Substitutions in a minibinder against thiamine diphosphokinase

The target, thiamine diphosphokinase from Eubacteriales: MKAVVVGSGDPVGPELLKERCLDADIIIAADGGGLYLYEAGIVPDVLIGDFDSIPSDVLDFFRSQKKVAICSFSREKDFTDMELAVEMAVSRGADEVCILSATGTRLDHSAGNILLLYSLLQKGIRGWVEDANNRVYLTQGRMELKRLDNWKVSLIAISPEVNGVTTSGLQYPLMNDTLVLGSCRGVSNEFASDTAVISVEKGLLMVILSRG

The starting design, a 93-residue minibinder: NDDDEFEFSASLPGNYVIFEDEDKKNGPYMKIEKLLDDEEVEEFEKLDKKEYFFKFMDKYFGGFDKDFKIFEKYFEKFKKYLGYEDYLKKYKK

Predicted complex (target, then binder):
Amino acid sequence: MKAVVVGSGDPVGPELLKERCLDADIIIAADGGGLYLYEAGIVPDVLIGDFDSIPSDVLDFFRSQKKVAICSFSREKDFTDMELAVEMAVSRGADEVCILSATGTRLDHSAGNILLLYSLLQKGIRGWVEDANNRVYLTQGRMELKRLDNWKVSLIAISPEVNGVTTSGLQYPLMNDTLVLGSCRGVSNEFASDTAVISVEKGLLMVILSRG
Amino acid sequence: NDDDEFEFSASLPGNYVIFEDEDKKNGPYMKIEKLLDDEEVEEFEKLDKKEYFFKFMDKYFGGFDKDFKIFEKYFEKFKKYLGYEDYLKKYKK
């Protein structure tokens, strides 16, 4: 069960948006993410938010679609629209969650949205944040990456220490190494094989694929 | 005295169902909206509206049995008030 969650951050562009939505079993829009889907001609399964920034004719269009359930929240201060959308994907039985338009100029929202990947990780759900130039993952164990030509692989400690970091298929391999919070060691690594494997014995590691 | 109960409203303007928290309009609230087909409208009109809401949540949102902690804020009192355990025995067993 594959879910795509579309937030109100910077648009990821129509090509990526359509590609991920075509592959998805469930499409969920958080707030202004509904406008991105509308402009691309894509109808979500669920639209969640307060909808202050969505034009009323767009909202009325989604209301007229049999597929769409609309969840409106007002004066909710304990949870963000993105949090609600990710929890909805989990409730609908997703075992894979792709989060689009989760980042932008507001760093508080961007950081919070990336860190929602931790809630997915704790439930054993494969999750990542994506745009045209980035894929962001969290791991506390083993993960595999398929090579993307001209993309870098960065390993970033999110816990004070990340112990037993071992990699294969990367240009600058790690072997039972420790990465520490606040260090840039592990940033801008490269693929050396068609498949890279990263494993962690203890701690929380952020893995970012990036280009440009 | 503890007036924290979920106040439930269910209405059907045309074929469009609205579930809405009527209590504490100055505080946090939620609303759920969905277009229904004719069969679903007929079911809404036949069932107890509280029972319909549980079936609706099962069908469109994965139900209340999931670890959906964020929605539990709004539905925990509703579950208790509406006899959710009795609903589970009737429709989930």

The site centred on a target strand, A69 to S74, and a neighbouring helical face carrying E83, L84, E87, M88, S91 and R92. Target R63 to V68 preceded the strand, and a loop holding R75 to F79 followed it. The binder's third strand paired with the target strand through backbone hydrogen bonds, while residues from binder Y60 to Y74 covered the helical face and its surroundings. All structures and outcomes here came from structure prediction, and no binding was measured.

M30→S was predicted to diminish binding sharply. Binder M30, on the pairing strand, had rested against target F73, and with serine there the complex could not be modelled with confidence. A short, polar side chain probably could not replace the nonpolar surface that methionine offered the ring. The starting design remained the running best.

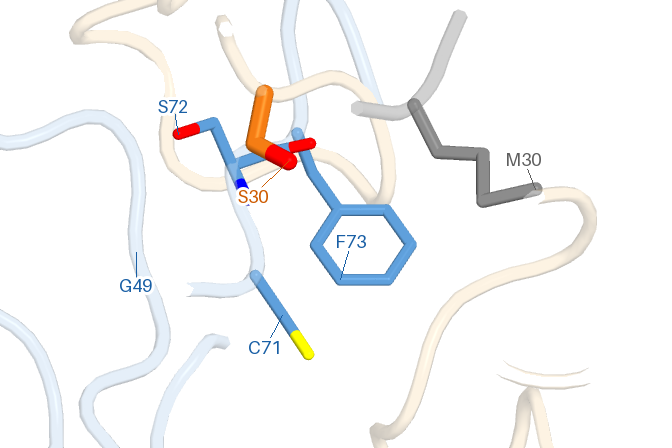
M30→S overlaid on the earlier pose near target C71, S72 and F73, with the old side chain gray, the new one orange and target residues blue. Here and below, any dashes link polar atoms that lie close in one sampled model; only those that persist from model to model count as bonds in the text.

Y29→R was expected to enhance affinity, and this design became the running best. Binder position 29, also on the pairing strand, kept its backbone hydrogen bond with target S74 but gave up the tyrosine's packing against S74 and R75. Further along, binder E33 gained contact with target I70. The ring was evidently dispensable, although the contacts did not show why arginine was preferred.

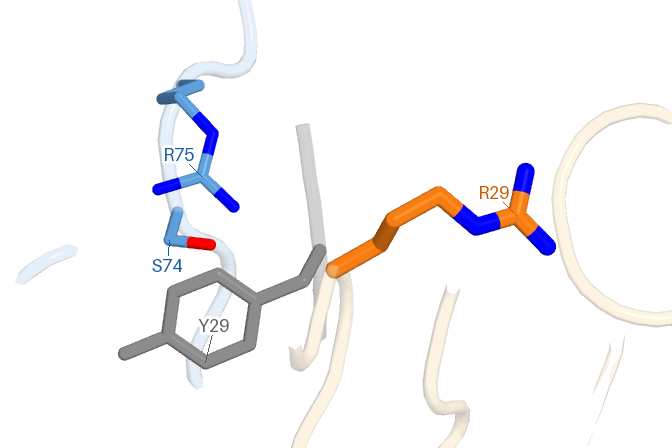
Y29→R beside target S74 and R75.

D37→W + K69→S + I70→H + Y74→W was predicted to diminish binding greatly. Among the binder's loop residues, D37 had touched target K66, K69 had touched F79, and I70 had lain against F79, L84 and E87. Binder Y74, in the fourth helix, had contacted target F73 and hydrogen-bonded to E76. No reliable arrangement emerged for the new design, and the loss could not be assigned to any single substitution.

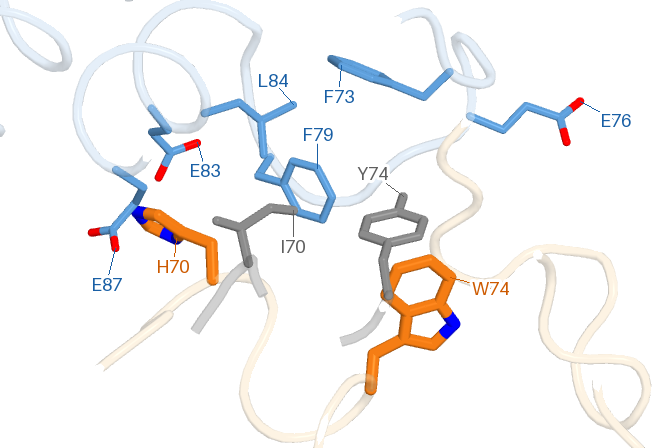
I70→H and Y74→W among target F73, E76, F79, E83, L84 and E87.

I70→K alone was expected to reduce affinity and was set aside. The binder's new lysine still touched target F79 and E87, and added a salt bridge to E83 and a hydrogen bond from its backbone to E87. However, it lost isoleucine's contact with target L84, which binder F71 picked up, and binder Y74 stopped packing against target E76. In this background, the charge pair apparently did not make up for the altered packing.

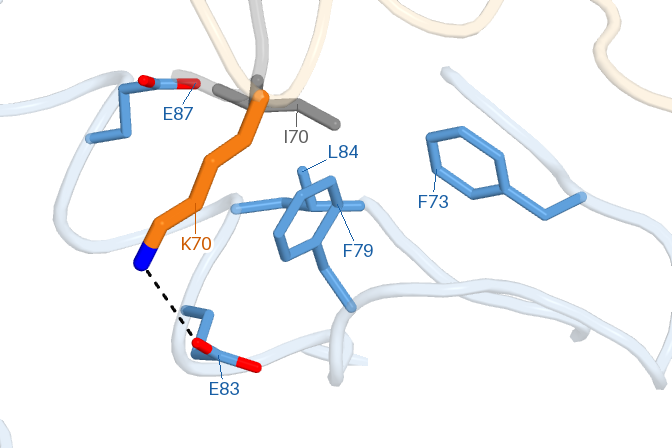
I70→K with target F73, F79, E83, L84 and E87.

With F68→A, predicted binding fell steeply. Binder F68, in the third helix, had spread across target E87, V90, S91 and K123, and the alanine design could not be placed convincingly. A methyl group covers little of the area of a phenyl ring, so lost packing was the likely cause.

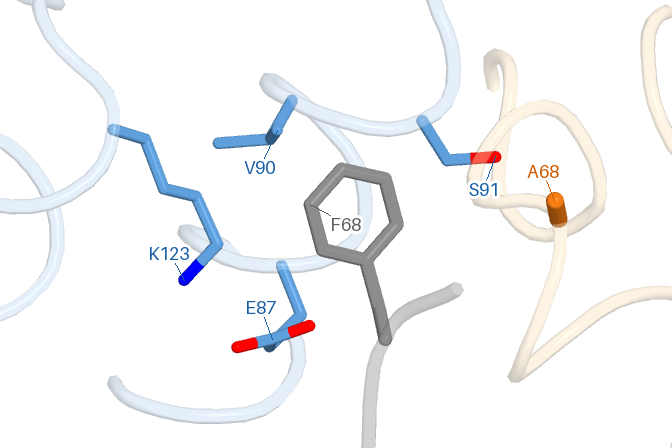
F68→A overlaid on the earlier pose near target E87, V90, S91 and K123.

K66→Q was also expected to reduce affinity by a wide margin. Binder K66, in the same helix, had leaned on target S91, and glutamine left the binding mode uncertain. The lysine's reach or charge may have mattered, but that modest contact did not explain so large an effect.

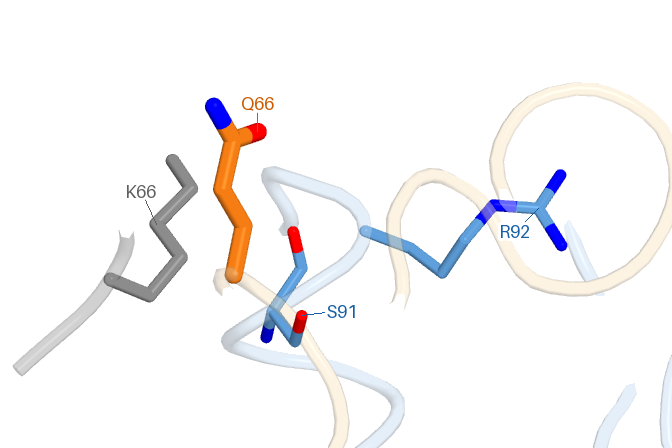
K66→Q overlaid on the earlier pose near target S91 and R92.

K31→E was predicted to diminish binding strongly. The backbone hydrogen bond from this binder strand position to target S72 survived, but its surroundings shifted. Binder P28 lost a backbone bond to target S74, binder E33 lost its packing on target I70, and binder R29 came close to the similarly charged target R75. New links from binder G27 to target R75 and binder D37 to target K66 did not compensate. An acid here may have unsettled the paired strands.

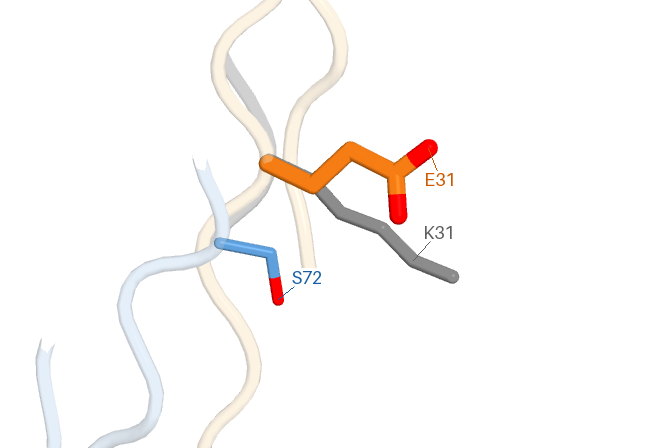
K31→E opposite target S72.

For Y60→F, the prediction was reduced affinity. The backbone of binder Y60, in the second helix, had hydrogen-bonded to target R92, whereas phenylalanine only grazed M88 and R92. Binder D37 and E40 gained salt bridges to target K66, but binder P28, E33 and Y74 each lost an interaction. Since the missing bond at position 60 involved the backbone, the hydroxyl probably helped indirectly, perhaps by positioning the helix.

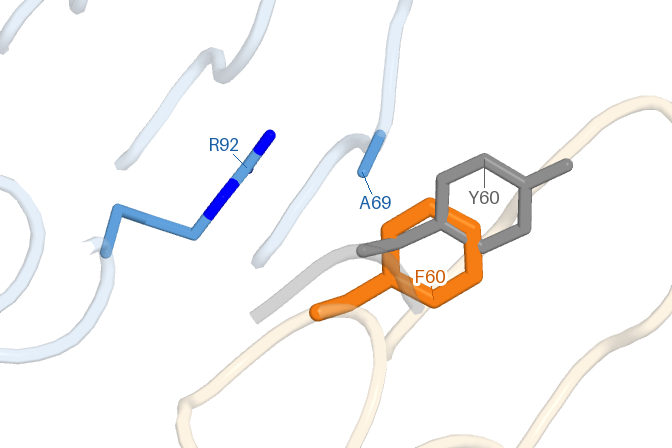
Y60→F near target A69 and R92.

Y74→H left predicted affinity essentially unchanged. Like the binder's tyrosine, histidine lay against target F73 and E76 and hydrogen-bonded to E76, while binder G27 gained a backbone bond to target R75. Either polar ring seemed able to do the job, and the running best kept its tyrosine.

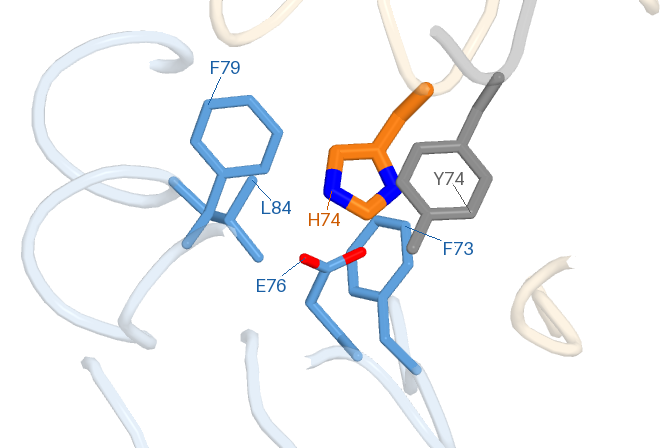
Y74→H with target F73, E76, F79 and L84.

G63→Y was expected to reduce affinity severely. Binder G63 sat in the loop between the second and third helices, only brushing target S91, and no dependable complex was obtained with tyrosine. Glycine fits tight spaces and permits backbone angles that other residues resist, so the ring may have crowded the interface or distorted the turn.

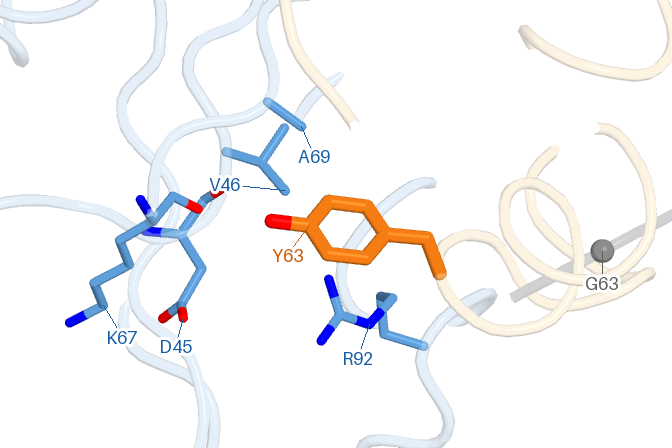
G63→Y overlaid on the earlier pose near target V46, K67, A69 and R92.

F61→L brought a large drop in predicted binding. Binder F61 had reached from the second helix to target A69, C71 and M88, spanning the target's strand and helix, while its backbone bonded to S91. The leucine design found no well-defined placement. Being hydrophobic was apparently insufficient, and the patch seemed to need the size and flat shape of the ring.

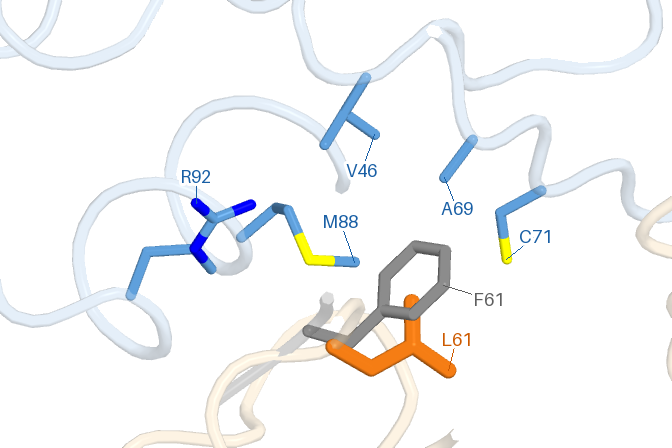
F61→L overlaid on the earlier pose near target V46, A69, C71, M88 and R92.

D67→F was predicted to boost binding and joined Y29→R in the running best. The aspartate, in the binder's third helix, had made no lasting contact, but phenylalanine settled against target F73, E87, M88 and S91. Its neighbours rearranged: binder F68 left target E87 and S91 for F73, and binder F71 left target M88 for F73 and E76. The gain plausibly came from covering nonpolar surface and removing a negative charge near target E87.

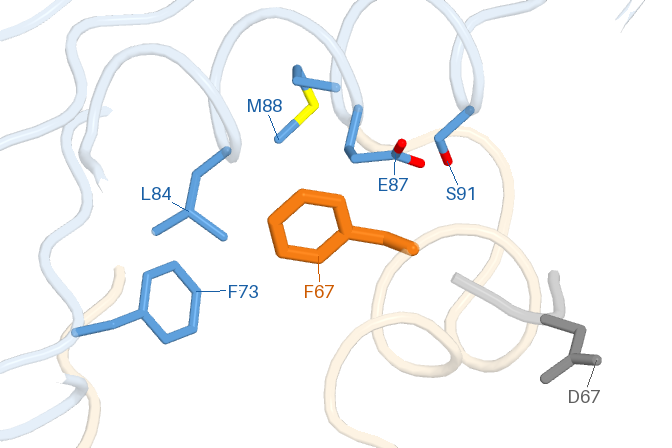
D67→F, with the old binder overlaid on the new pose, among target F73, L84, E87, M88 and S91.

F61→M was expected to reduce affinity substantially. The binder's methionine still reached target A69 and M88, but lost C71 and the backbone bond to S91. Binder Y16, E33 and K34 also lost packing against target R63, I70 and V68, respectively. As with leucine, a nonaromatic side chain seemed unable to seat this part of the binder as phenylalanine did.

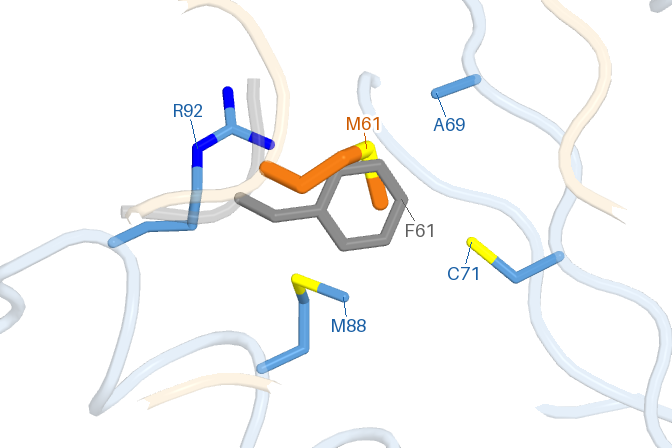
F61→M with target A69, C71, M88 and R92.

K31→E, now in the design carrying F67, was again predicted to diminish binding heavily. The backbone bond to target S72 persisted and binder Y74 gained a hydrogen bond to target D78, but binder Y16, E33 and K34 lost their packing on target R63, I70 and V68. Recurrence in a second background suggested a real intolerance of glutamate here, though no direct contact accounted for it.

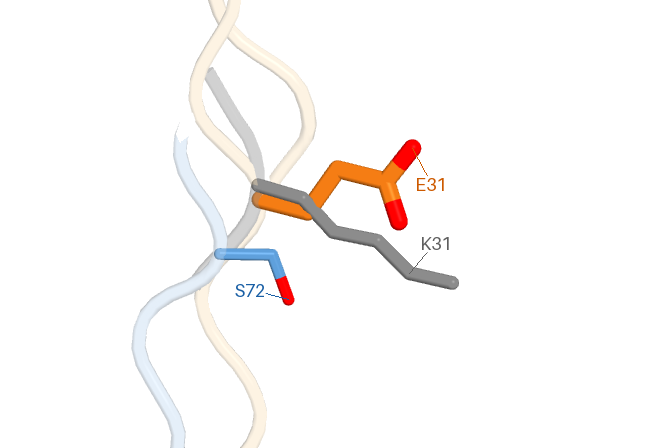
K31→E beside target S72.

F6→I + Y16→R + D21→L + I70→K was expected to enhance affinity, and the whole set entered the running best. Binder positions 6 and 21, on the first and second strands, had no persistent target contact before or after. Binder R16 replaced the tyrosine's packing on target R63 with a nearby like charge, ordinarily unfavourable. Binder K70 gave up target F79 and L84, stayed against E87 and formed a salt bridge with E83.

Elsewhere, binder P28 and E33 gained packing on target R75 and R63, and binder K66 bonded to the backbone of target S91. Binder F61 lost target A69, and binder F71 lost target F73 and E76. No substitution could be credited individually, least of all I70→K, which had fared worse alone in an earlier background.

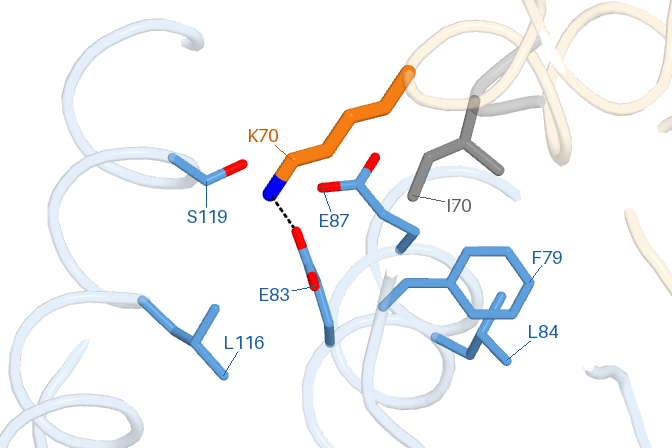
I70→K with target F79, E83, L84, E87, L116 and S119.

K31→A made no appreciable difference to predicted binding and was not adopted. The binder's alanine kept the backbone bond to target S72 and removed a positive charge from near target R63. The lysine side chain therefore appeared dispensable, suggesting that the earlier losses came from introducing glutamate rather than from removing lysine.

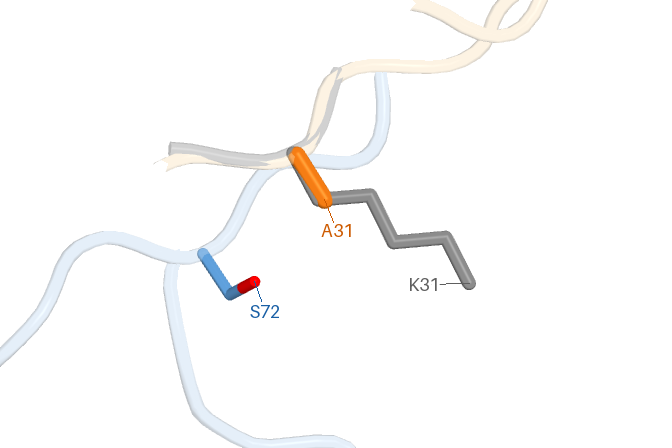
K31→A opposite target S72.

K34→Y + F61→M + K70→I + F71→Y was predicted to diminish binding. On the pairing strand, binder Y34 lost the lysine's hydrogen bond to the backbone of target K66 and lay along K67, V68 and A69. Binder M61 exchanged target C71 for A69. Binder I70 regained target F79 and L84 but lost the E83 salt bridge, while binder Y71 moved from target E83 and E87 toward F73 and hydrogen-bonded to E76. Given its earlier result, F61→M was a reasonable suspect, but this design did not isolate it.

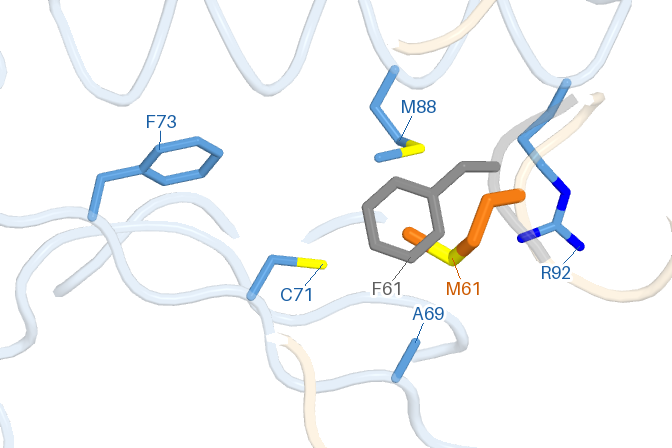
F61→M among target A69, C71, F73, M88 and R92.

The best design overall carried F6→I + Y16→R + D21→L + Y29→R + D67→F + I70→K. It had a confidently modelled interface and was predicted to bind far better than the starting design.

Its sequence: NDDDEIEFSASLPGNRVIFELEDKKNGPRMKIEKLLDDEEVEEFEKLDKKEYFFKFMDKYFGGFDKFFKKFEKYFEKFKKYLGYEDYLKKYKK

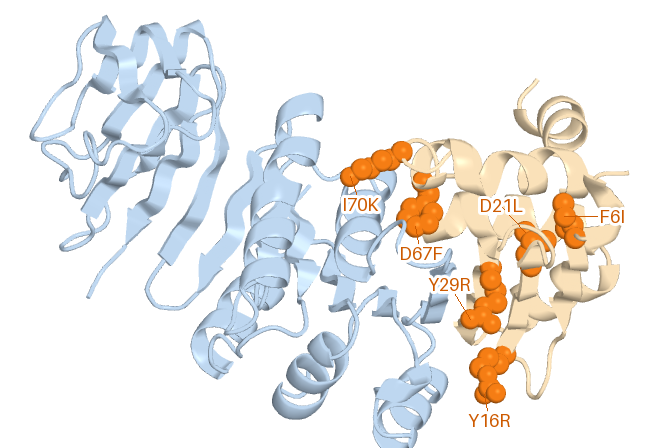
The final complex, with the target pale blue, the binder pale orange and side chains that differ from the start as orange spheres.

The predictions favoured a binder that paired a strand with the target and covered the adjacent nonpolar surface with large side chains. Binder positions 29, 31 and 33 supplied backbone bonds to target S74, S72 and I70, with M30 resting on target F73. Arginine was preferred to tyrosine at binder position 29, and position 31 accepted lysine or alanine but not glutamate.

Over the target's C71, F73 and M88, the predictions favoured phenylalanine at binder positions 61, 67 and 68, with Y60, G63 and K66 retained near target S91 and R92. Binder position 74 accepted tyrosine or histidine. Lysine at binder position 70 could pair with target E83, but was favoured only in company with other substitutions. The changes to avoid were small side chains at binder positions 30 and 68, leucine or methionine at 61, phenylalanine at 60, a bulky ring at 63, glutamine at 66 and glutamate at 31.